Mutating a nanobody against a Streptomyces acyl carrier protein

The surface covered by this nanobody lies toward the C-terminal end of its target, an acyl carrier protein from Streptomyces. It takes in a loop, a short helical turn and one face of a long helix, and is rich in aspartate and glutamate.

Target sequence: MERQELVLIIEKALSEVLERPVSGLTEETALFDELQLTSLAVLGMLMSVEEATGISVDPEGLDIDDLRTLGSFADYVEAAIREEEIHKEEGTS

Starting nanobody sequence: QVQLQESGGGLVQAGDSLRLSCAASGRTDRIGSMGWFRQAPGKEREFVAGIRWSNGSTHYADFVKGRFTISRDNVKNTVYLQMNSLKPEDTAVYYCAASAYPSPTLRESRIRYWGQGTQVTVSS

The two are predicted to dock like this:
Amino acid sequence: MERQELVLIIEKALSEVLERPVSGLTEETALFDELQLTSLAVLGMLMSVEEATGISVDPEGLDIDDLRTLGSFADYVEAAIREEEIHKEEGTS
Amino acid sequence: QVQLQESGGGLVQAGDSLRLSCAASGRTDRIGSMGWFRQAPGKEREFVAGIRWSNGSTHYADFVKGRFTISRDNVKNTVYLQMNSLKPEDTAVYYCAASAYPSPTLRESRIRYWGQGTQVTVSS
């Protein structure tokens, strides 16, 4: 999955949970400070991203650094996607 | 697919400094964060310091804050641990660790690649 496609998925998830359009975000956009994302909305965002990407995310496994900005969250999702691909290739063990 | 090669351990006196190095090779494009754990005799392995590969942000265990500094060299795919003001309780085997996940707070359950360990011994 390309980075630009992932960023669009996250923007869509943010629009849904914030109940307003968000567009033109940058990787430096602060999720809590600039978008005023709440803890409950984080869960909604994760659910939307899991649906679009097929990954499984444990909310207790997230670090605050993973949620600091749009870019840091995209980094986390990319890592989760790659880890699931590796497990599928090795999952016969 | 990723190999971690540690160096820089040794025997030193209390108050001395040491610098550990860990070079990563292989599929380094899958590294999101790197860091260090340590294990003293008879104790559980514990997190020391970590660094996010993408932007260099760092996190330190409470017991080392102020004395140790983690840094990276992206060109060499190498992470360093500068250890200053060493104490006898810092005596341990220090392990380099790499995770696909970007958080600099490395969780042992997320570590896919470990180094062989390098001994640091601090005498009083």
């Amino acid at each position: 999955m390309e980075r630009q496609e992932l960023v669009l998925i996250i923007e869509k998830a943010l629009s849904e949970v914030l109940e307003r359009p968000v567009s033109g975000l940058t990787e430096e956009t602060a999720l809590f400070d600039e978008l005023q994302l709440t803890s409950l909305a984080v869960l909604g965002m994760l659910m939307s991203v899991e649906e679009a990407t097929g990954i499984s995310v444990d909310p207790e496994g997230l670090d605050i650094d993973d949620l600091r900005t749009l870019g840091s969250f995209a980094d986390y999702v990319e890592a989760a996607i790659r880890e699931e691909e590796i497990h599928k290739e090795e999952g016969t063990s | 697919q990723v190999q971690l090669q540690e160096s820089g351990g040794g025997l030193v006196q209390a108050g001395d400094s040491l610098r550990l190095s860990c070079a990563a090779s292989g599929r380094t494009d899958r590294i999101g964060s790197m860091g260090w754990f340590r294990q003293a005799p008879g104790k559980e392995r514990e997190f020391v310091a970590g660094i996010r590969w993408s932007n260099g942000s760092t996190h330190y265990a409470d017991f080392v804050k102020g004395r140790f500094t983690i840094s990276r060299d992206n060109v060499k795919n190498t992470v360093y641990l500068q250890m200053n003001s060493l104490k006898p309780e810092d005596t341990a085997v220090y392990y380099c660790a790499a995770s696909a996940y970007p958080s600099p707070t490395l969780r042992e359950s997320r570590i896919r690649y470990w180094g062989q360990g390098t001994q640091v011994t601090v005498s009083s």

All structures and binding effects described here came from computation, and none from experiment. Residues are numbered sequentially along each chain, without an antibody numbering scheme. Every mutation was made in the nanobody, and each design was built on and compared with the current lead, the best design up to that point. The first lead was the starting nanobody, which could not be placed on the target with confidence.

Design 1. S57R, in CDR2, scored about level with the starting nanobody. Arginine added a positive charge near an acidic surface, but the placement remained uncertain and no contacts could be assigned to either side chain. The mutation was not kept.

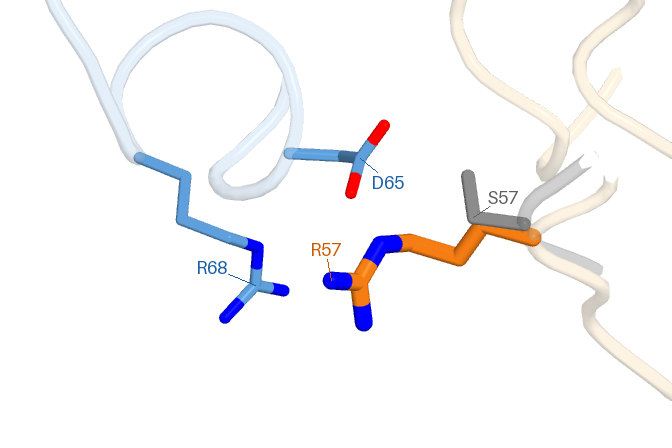
S57R is shown with target Asp65 and Arg68, with the old side chain gray, the new one orange and target residues blue, as in all the close-ups. In every panel, a dashed line is a polar contact in that particular model; the description keeps to bonds found in a majority of the models.

Design 2. Y101V and R112K, both in CDR3, had a negative predicted effect. One replaced an aromatic ring with a small branched side chain, and the other kept a positive charge in a different shape. Neither version had a reliable binding mode, so contacts could not explain the drop.

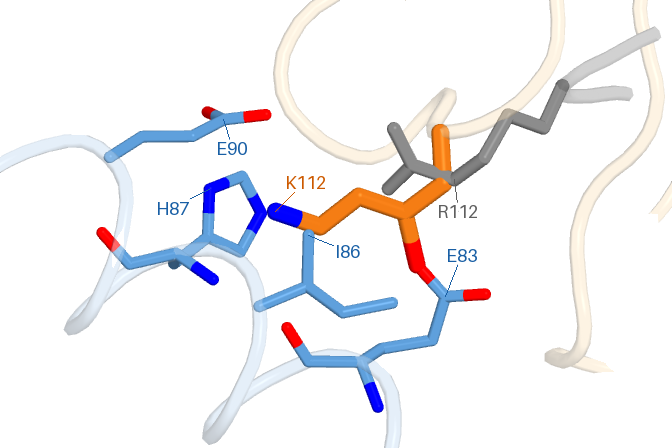
R112K is shown with target Glu83, Ile86, His87 and Glu90.

Design 3. With A100L, P104S and T105R in CDR3, the modelled interface improved. The nanobody now had a defined position: Leu100 lay against target Arg82 and Glu83, Arg105 formed a salt bridge with target Asp63, and Ser104 grazed target Asp65. Leucine can cover the nonpolar stems of long charged residues, and arginine complements aspartate, although no single mutation could be credited. All three were carried forward in the new lead.

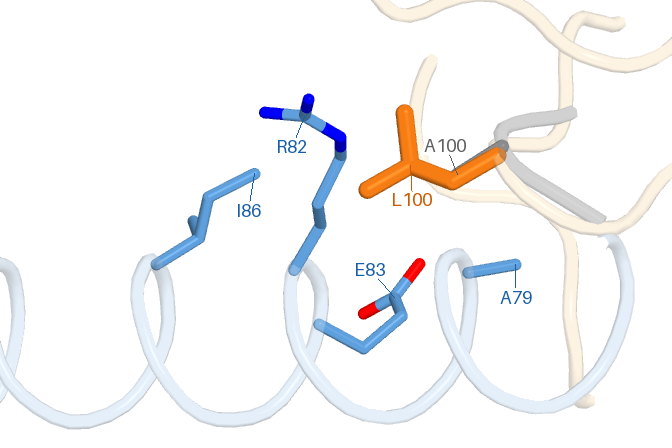
A100L is shown with target Ala79, Arg82, Glu83 and Ile86.

Design 4. The CDR3 mutations S103H, R105N and R107H scored far below the current lead. Ser103 had hydrogen-bonded to target Asp63, Arg105 had paired with the same residue, and Arg107 had brushed the loop from Glu60 to Asp63. The variant could no longer be placed reliably. Removing two positive charges while enlarging a small hydrogen-bond donor probably suited this acidic loop poorly.

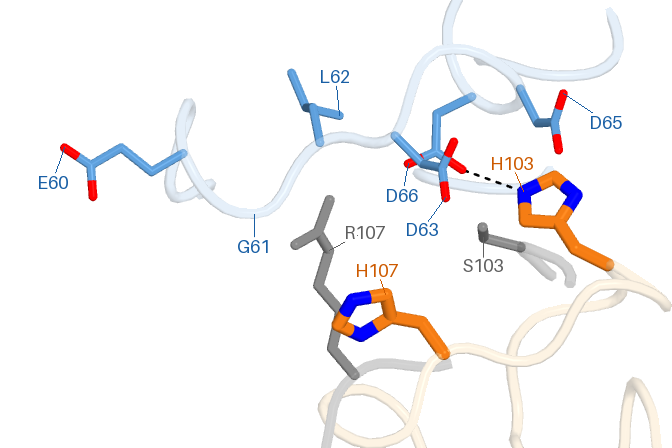
S103H and R107H are shown with target Glu60, Gly61, Leu62, Asp63, Asp65 and Asp66.

Design 5. R30S in CDR1, together with L100R and S104T in CDR3, had a strongly negative predicted effect, and the binding mode became uncertain. R30S removed a positive charge near target Arg82, but L100R introduced one where leucine had rested on that same arginine. Repulsion there was a plausible cause, though the added methyl group at position 104, beside target Asp65, could also have contributed.

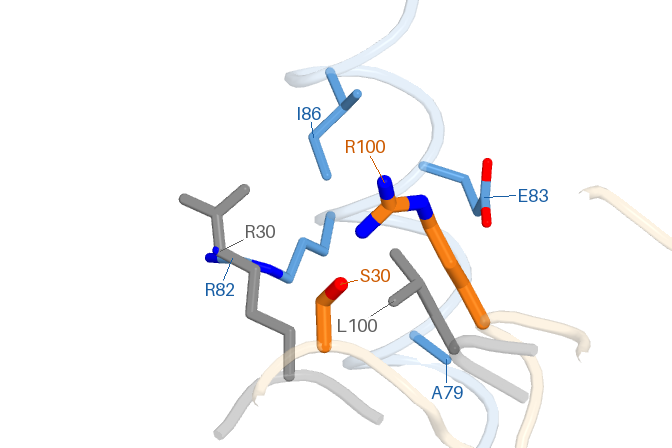
L100R and R30S are shown with target Ala79, Arg82, Glu83 and Ile86.

Design 6. L100T and R105N in CDR3 left the score essentially unchanged. Thr100 gave up leucine's contact with target Arg82 but stayed against Glu83 and hydrogen-bonded to it. Asn105 lost the salt bridge to target Asp63, while nanobody Arg30 gained one with target Glu89. These changes may have offset each other, and they suggested that R105N alone had not caused the drop in design 4. The current lead was retained.

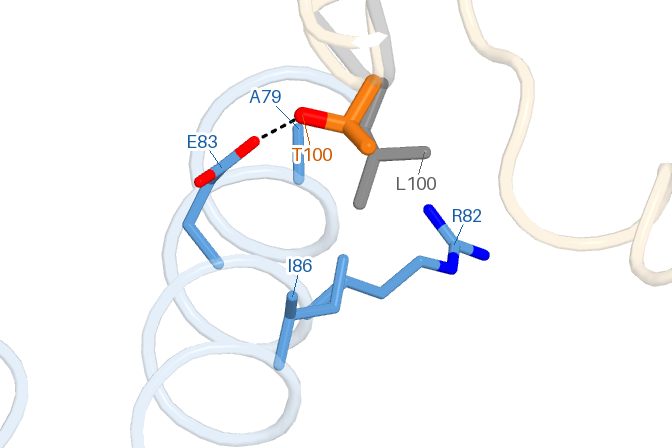
L100T is shown with target Ala79, Arg82, Glu83 and Ile86.

Design 7. The predicted effect of S103N and R112H in CDR3 was neutral. Where serine had bonded only to target Asp63, Asn103 also reached Asp66 and the backbone of Gly61. His112, however, made no lasting contact, whereas arginine had bridged to target Glu83 and Glu90 and leaned on Ile86. Nanobody Tyr101 also gained a hydrogen bond to Glu83, and Leu100 left Arg82. Gains at the loop may have balanced losses on the helix, and neither mutation was kept.

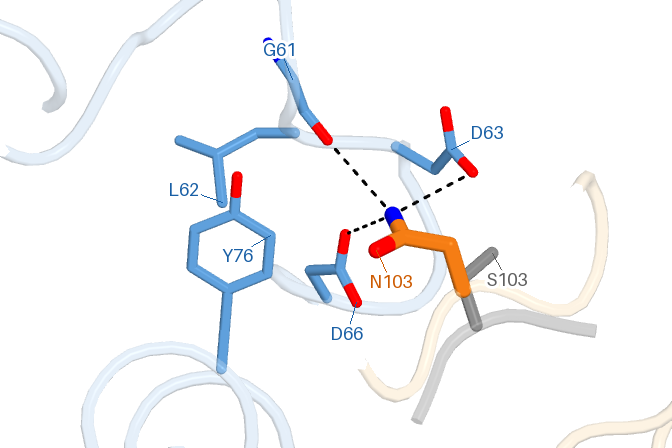
S103N is shown with target Gly61, Leu62, Asp63, Asp66 and Tyr76.

Design 8. Y101L, alone in CDR3, scored far above the current lead. Tyrosine had touched target Tyr76, Ala79, Ala80 and Glu83, and leucine kept just the first three, a largely nonpolar patch on the helix. The nanobody shifted, so that in CDR2 Arg52 formed a salt bridge with target Asp63 and lay against Asp65, and Asn55 hydrogen-bonded to Asp65. It lost the contacts of Leu100 with target Arg82, Pro102 with Asp75, and Ser103 with the Asp63 side chain. The more compact leucine probably fitted the patch better and allowed CDR2 to engage. This design became the lead.

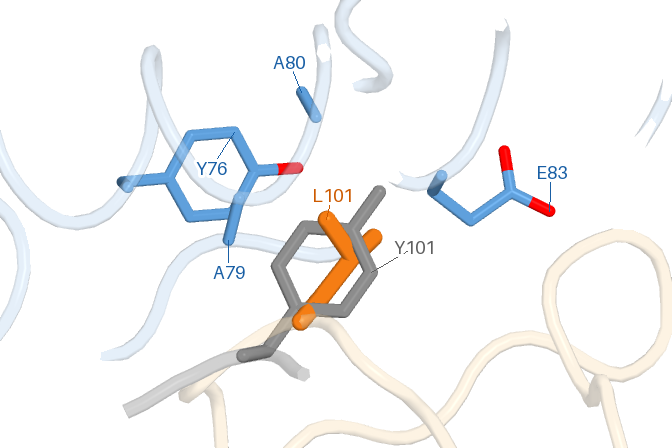
Y101L is shown with target Tyr76, Ala79, Ala80 and Glu83.

Design 9. S57R in CDR2, this time on the Leu101 background, scored on a par with the current lead. Serine's hydrogen bond to target Asp65 gave way to a salt bridge, and the arginine lay along Asp63, Ile64 and Asp65. The added contacts brought no predicted benefit, perhaps because ordering a long, flexible side chain cost as much as it gained. Ser57 stayed.

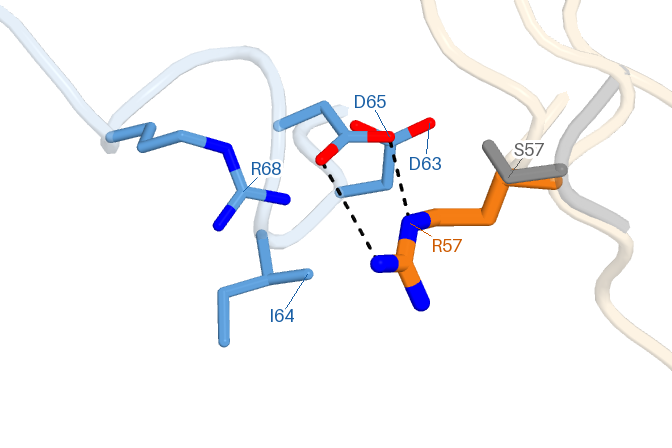
S57R is shown with target Asp63, Ile64, Asp65 and Arg68.

Design 10. The modelled interface improved with R30D in CDR1 and R110K in CDR3. Position 30 only skimmed target Arg82 before and after, but now carried the opposite charge to it. Lys110 kept arginine's hydrogen bond to the backbone of target Ser56, while the salt bridge moved from Glu83 to Glu84. Either relief of repulsion or the new pairing could have helped, and both mutations passed into the new lead.

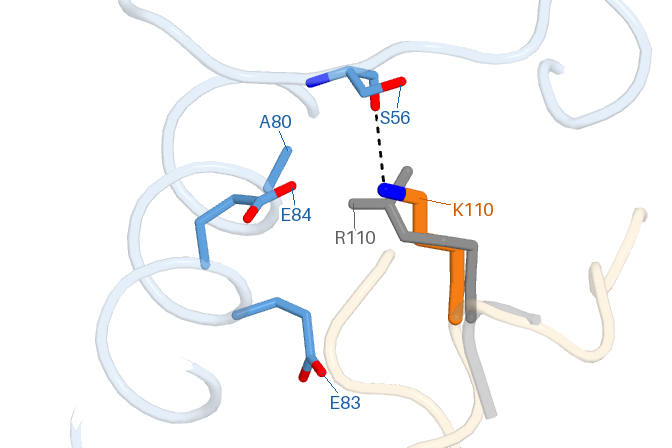
R110K is shown with target Ser56, Ala80, Glu83 and Glu84.

Design 11. R52H in CDR2, with S103T and R107Q in CDR3, made the modelled interface deteriorate sharply. Arg52 had bridged to target Asp63 and Asp66, but histidine merely rested on Asp66. Ser103 had bonded to Asp66 and the backbone of Gly61 and Asp63, whereas threonine lay against target Tyr76. Gln107 reduced a salt bridge with target Asp58 to a hydrogen bond. Nanobody Asn55 and Ser57 also released Asp65, and Ser104 lost its backbone bond to Asp63. New contacts with target Asp66 and Asp75 apparently could not make up for the disrupted polar network.

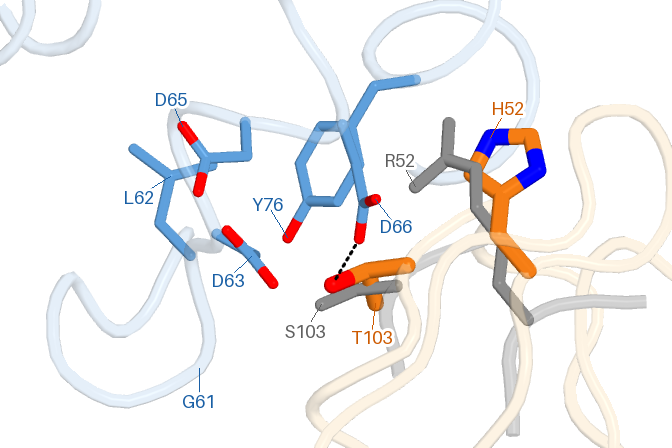
S103T and R52H are shown with target Gly61, Leu62, Asp63, Asp65, Asp66 and Tyr76.

Design 12. S103P and R112Y in CDR3 scored far below the current lead. No dependable binding mode remained. Proline could not donate serine's hydrogen bonds to the target loop and may have distorted CDR3, while tyrosine could not reproduce arginine's salt bridges with target Glu83 and Glu90.

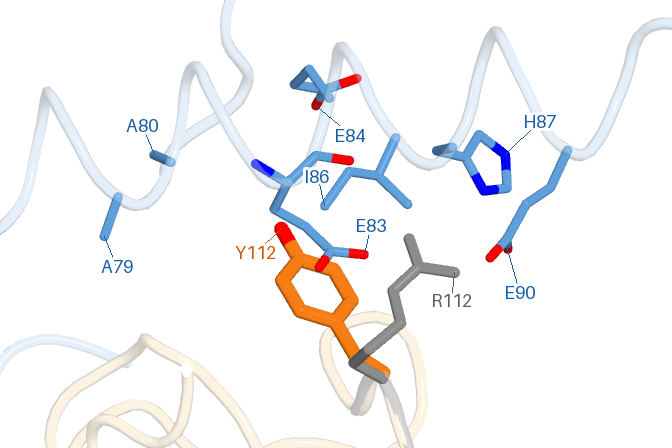
R112Y, laid onto the earlier design's pose, is shown with target Ala79, Ala80, Glu83, Glu84, Ile86, His87 and Glu90.

Design 13. For R105S and R107P in CDR3, the predicted effect was strongly negative. Arg105 had stretched along the target loop and bonded to the backbone of Glu60 and Leu62, but serine hardly reached Asp63. Pro107 kept a contact with target Gly61 and lost the salt bridge to Asp58. Hydrogen bonds from nanobody Asn55, Ser103 and Lys110 disappeared too, suggesting that one or both arginines had steadied the wider interface.

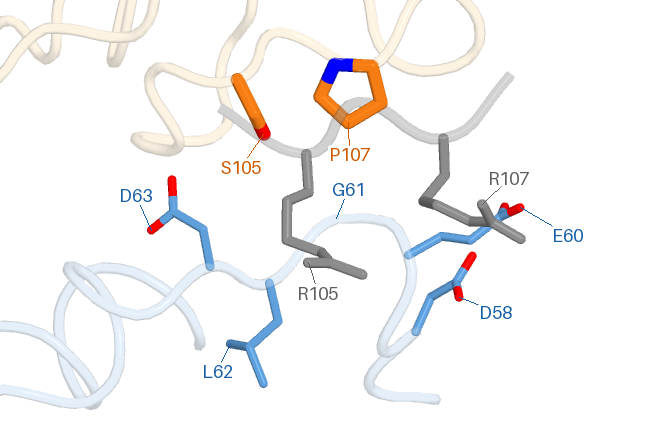
R105S and R107P are shown with target Asp58, Glu60, Gly61, Leu62 and Asp63.

Design 14. With L101G in CDR3, the modelled interface deteriorated severely. The side chain covering target Tyr76, Ala79 and Ala80 was gone, and the nanobody's position became uncertain. This single mutation pointed to leucine as an anchor, although glycine may also have made CDR3 more flexible.

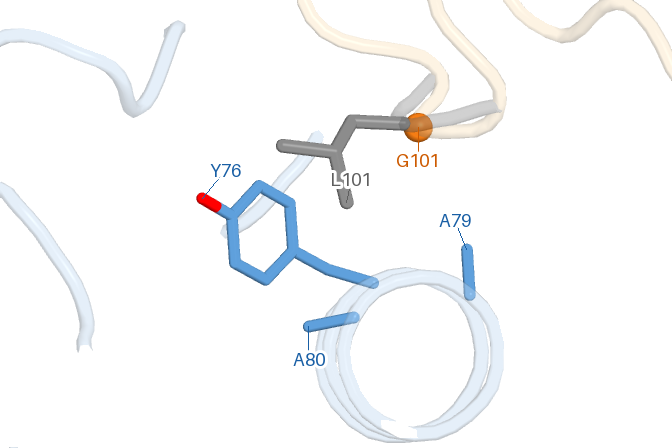
L101G, laid onto the earlier design's pose, is shown with target Tyr76, Ala79 and Ala80.

Design 15. N55V and S57L in CDR2 scored far below the current lead. Both original residues had hydrogen-bonded to target Asp65, and the variant had no trustworthy placement. Position 57 had accepted arginine, so the likelier problem was two nonpolar side chains leaving that carboxylate without its partners.

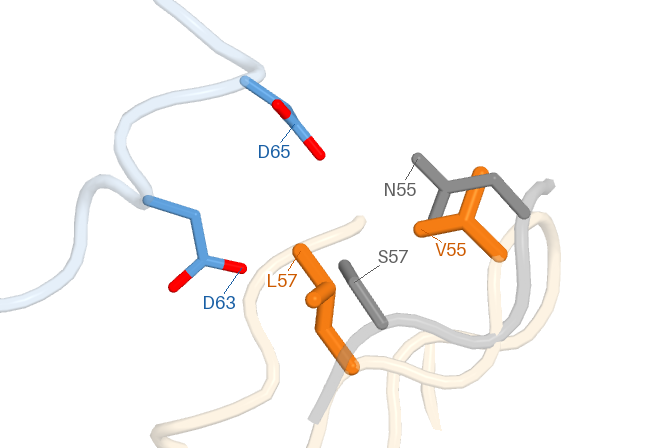
S57L and N55V are shown with target Asp63 and Asp65.

Design 16. L100F and R112F in CDR3 had a negative predicted effect. Phe100 lay against target Glu83 and Ile86 instead of Arg82 and Glu83. Phe112 covered Glu83, Ile86 and His87 but lacked arginine's salt bridges to Glu83 and Glu90. Although nanobody Lys110 picked up a bridge to Glu83, aromatic packing seemed an incomplete substitute on this charged part of the helix.

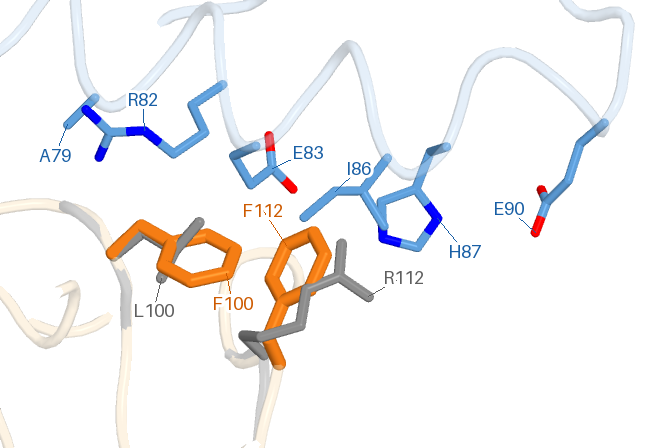
R112F and L100F are shown with target Ala79, Arg82, Glu83, Ile86, His87 and Glu90.

Design 17. L101Q in CDR3 caused a large deterioration in the modelled interface, and the nanobody could not be positioned with confidence. Glutamine is close to leucine in size but ends in a polar amide. The patch formed by target Tyr76, Ala79 and Ala80 therefore appeared to need nonpolar character as well as bulk.

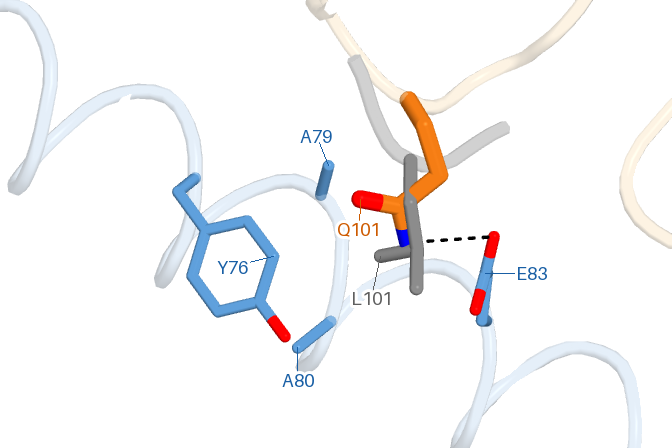
L101Q is shown with target Tyr76, Ala79, Ala80 and Glu83.

Design 18. L101Y, K110L and R112G, all in CDR3, scored far below the current lead. The variant had no well-defined binding mode. It reversed the favorable mutation of design 8 and removed the side chains that had bonded to target Ser56, Glu83, Glu84 and Glu90. Any of these losses could have contributed.

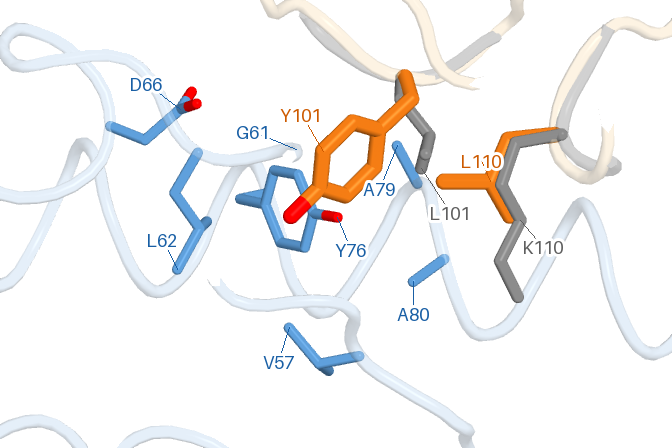
L101Y and K110L, laid onto the earlier design's pose, are shown with target Val57, Gly61, Leu62, Asp66, Tyr76, Ala79 and Ala80.

The best design overall was design 10, carrying R30D, A100L, Y101L, P104S, T105R and R110K. It scored far above the starting nanobody and had a confidently predicted interface.

Final nanobody sequence: QVQLQESGGGLVQAGDSLRLSCAASGRTDDIGSMGWFRQAPGKEREFVAGIRWSNGSTHYADFVKGRFTISRDNVKNTVYLQMNSLKPEDTAVYYCAASLLPSSRLRESKIRYWGQGTQVTVSS

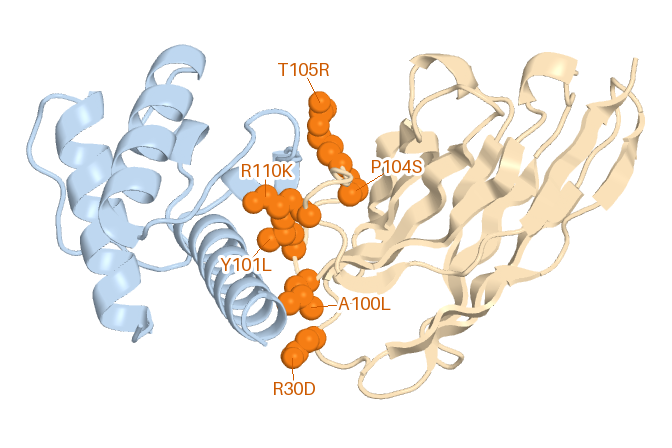
The whole final complex is shown with the target pale blue, the nanobody pale orange and side chains that differ from the start as orange spheres.

For this target, the predictions favored a nonpolar anchor surrounded by polar and positively charged contacts. The best-supported choice was leucine at nanobody position 101, on target Tyr76, Ala79 and Ala80, where tyrosine, glutamine and glycine all scored far lower. Leu100 and Pro102 flanked it, against target Arg82 and Glu83 and against Tyr76, respectively.

The remaining preferences came mostly from combined mutations and were less certain. Along the target's acidic loop and turn, the predictions favored Arg52 for Asp63 and Asp66, Arg107 for Asp58, and Arg105 for the loop backbone. They also favored small hydrogen-bond donors: Ser103 and Ser104 around Asp63, and Asn55 and Ser57 at Asp65. On the helix, Lys110 paired with target Glu84, and Arg112 with Glu83 and Glu90. The changes to avoid were nonpolar replacements for these polar partners, prolines at positions 103 and 107, and probably positive charge near target Arg82. An extra salt bridge, as at position 57, was not in itself enough to improve predicted binding.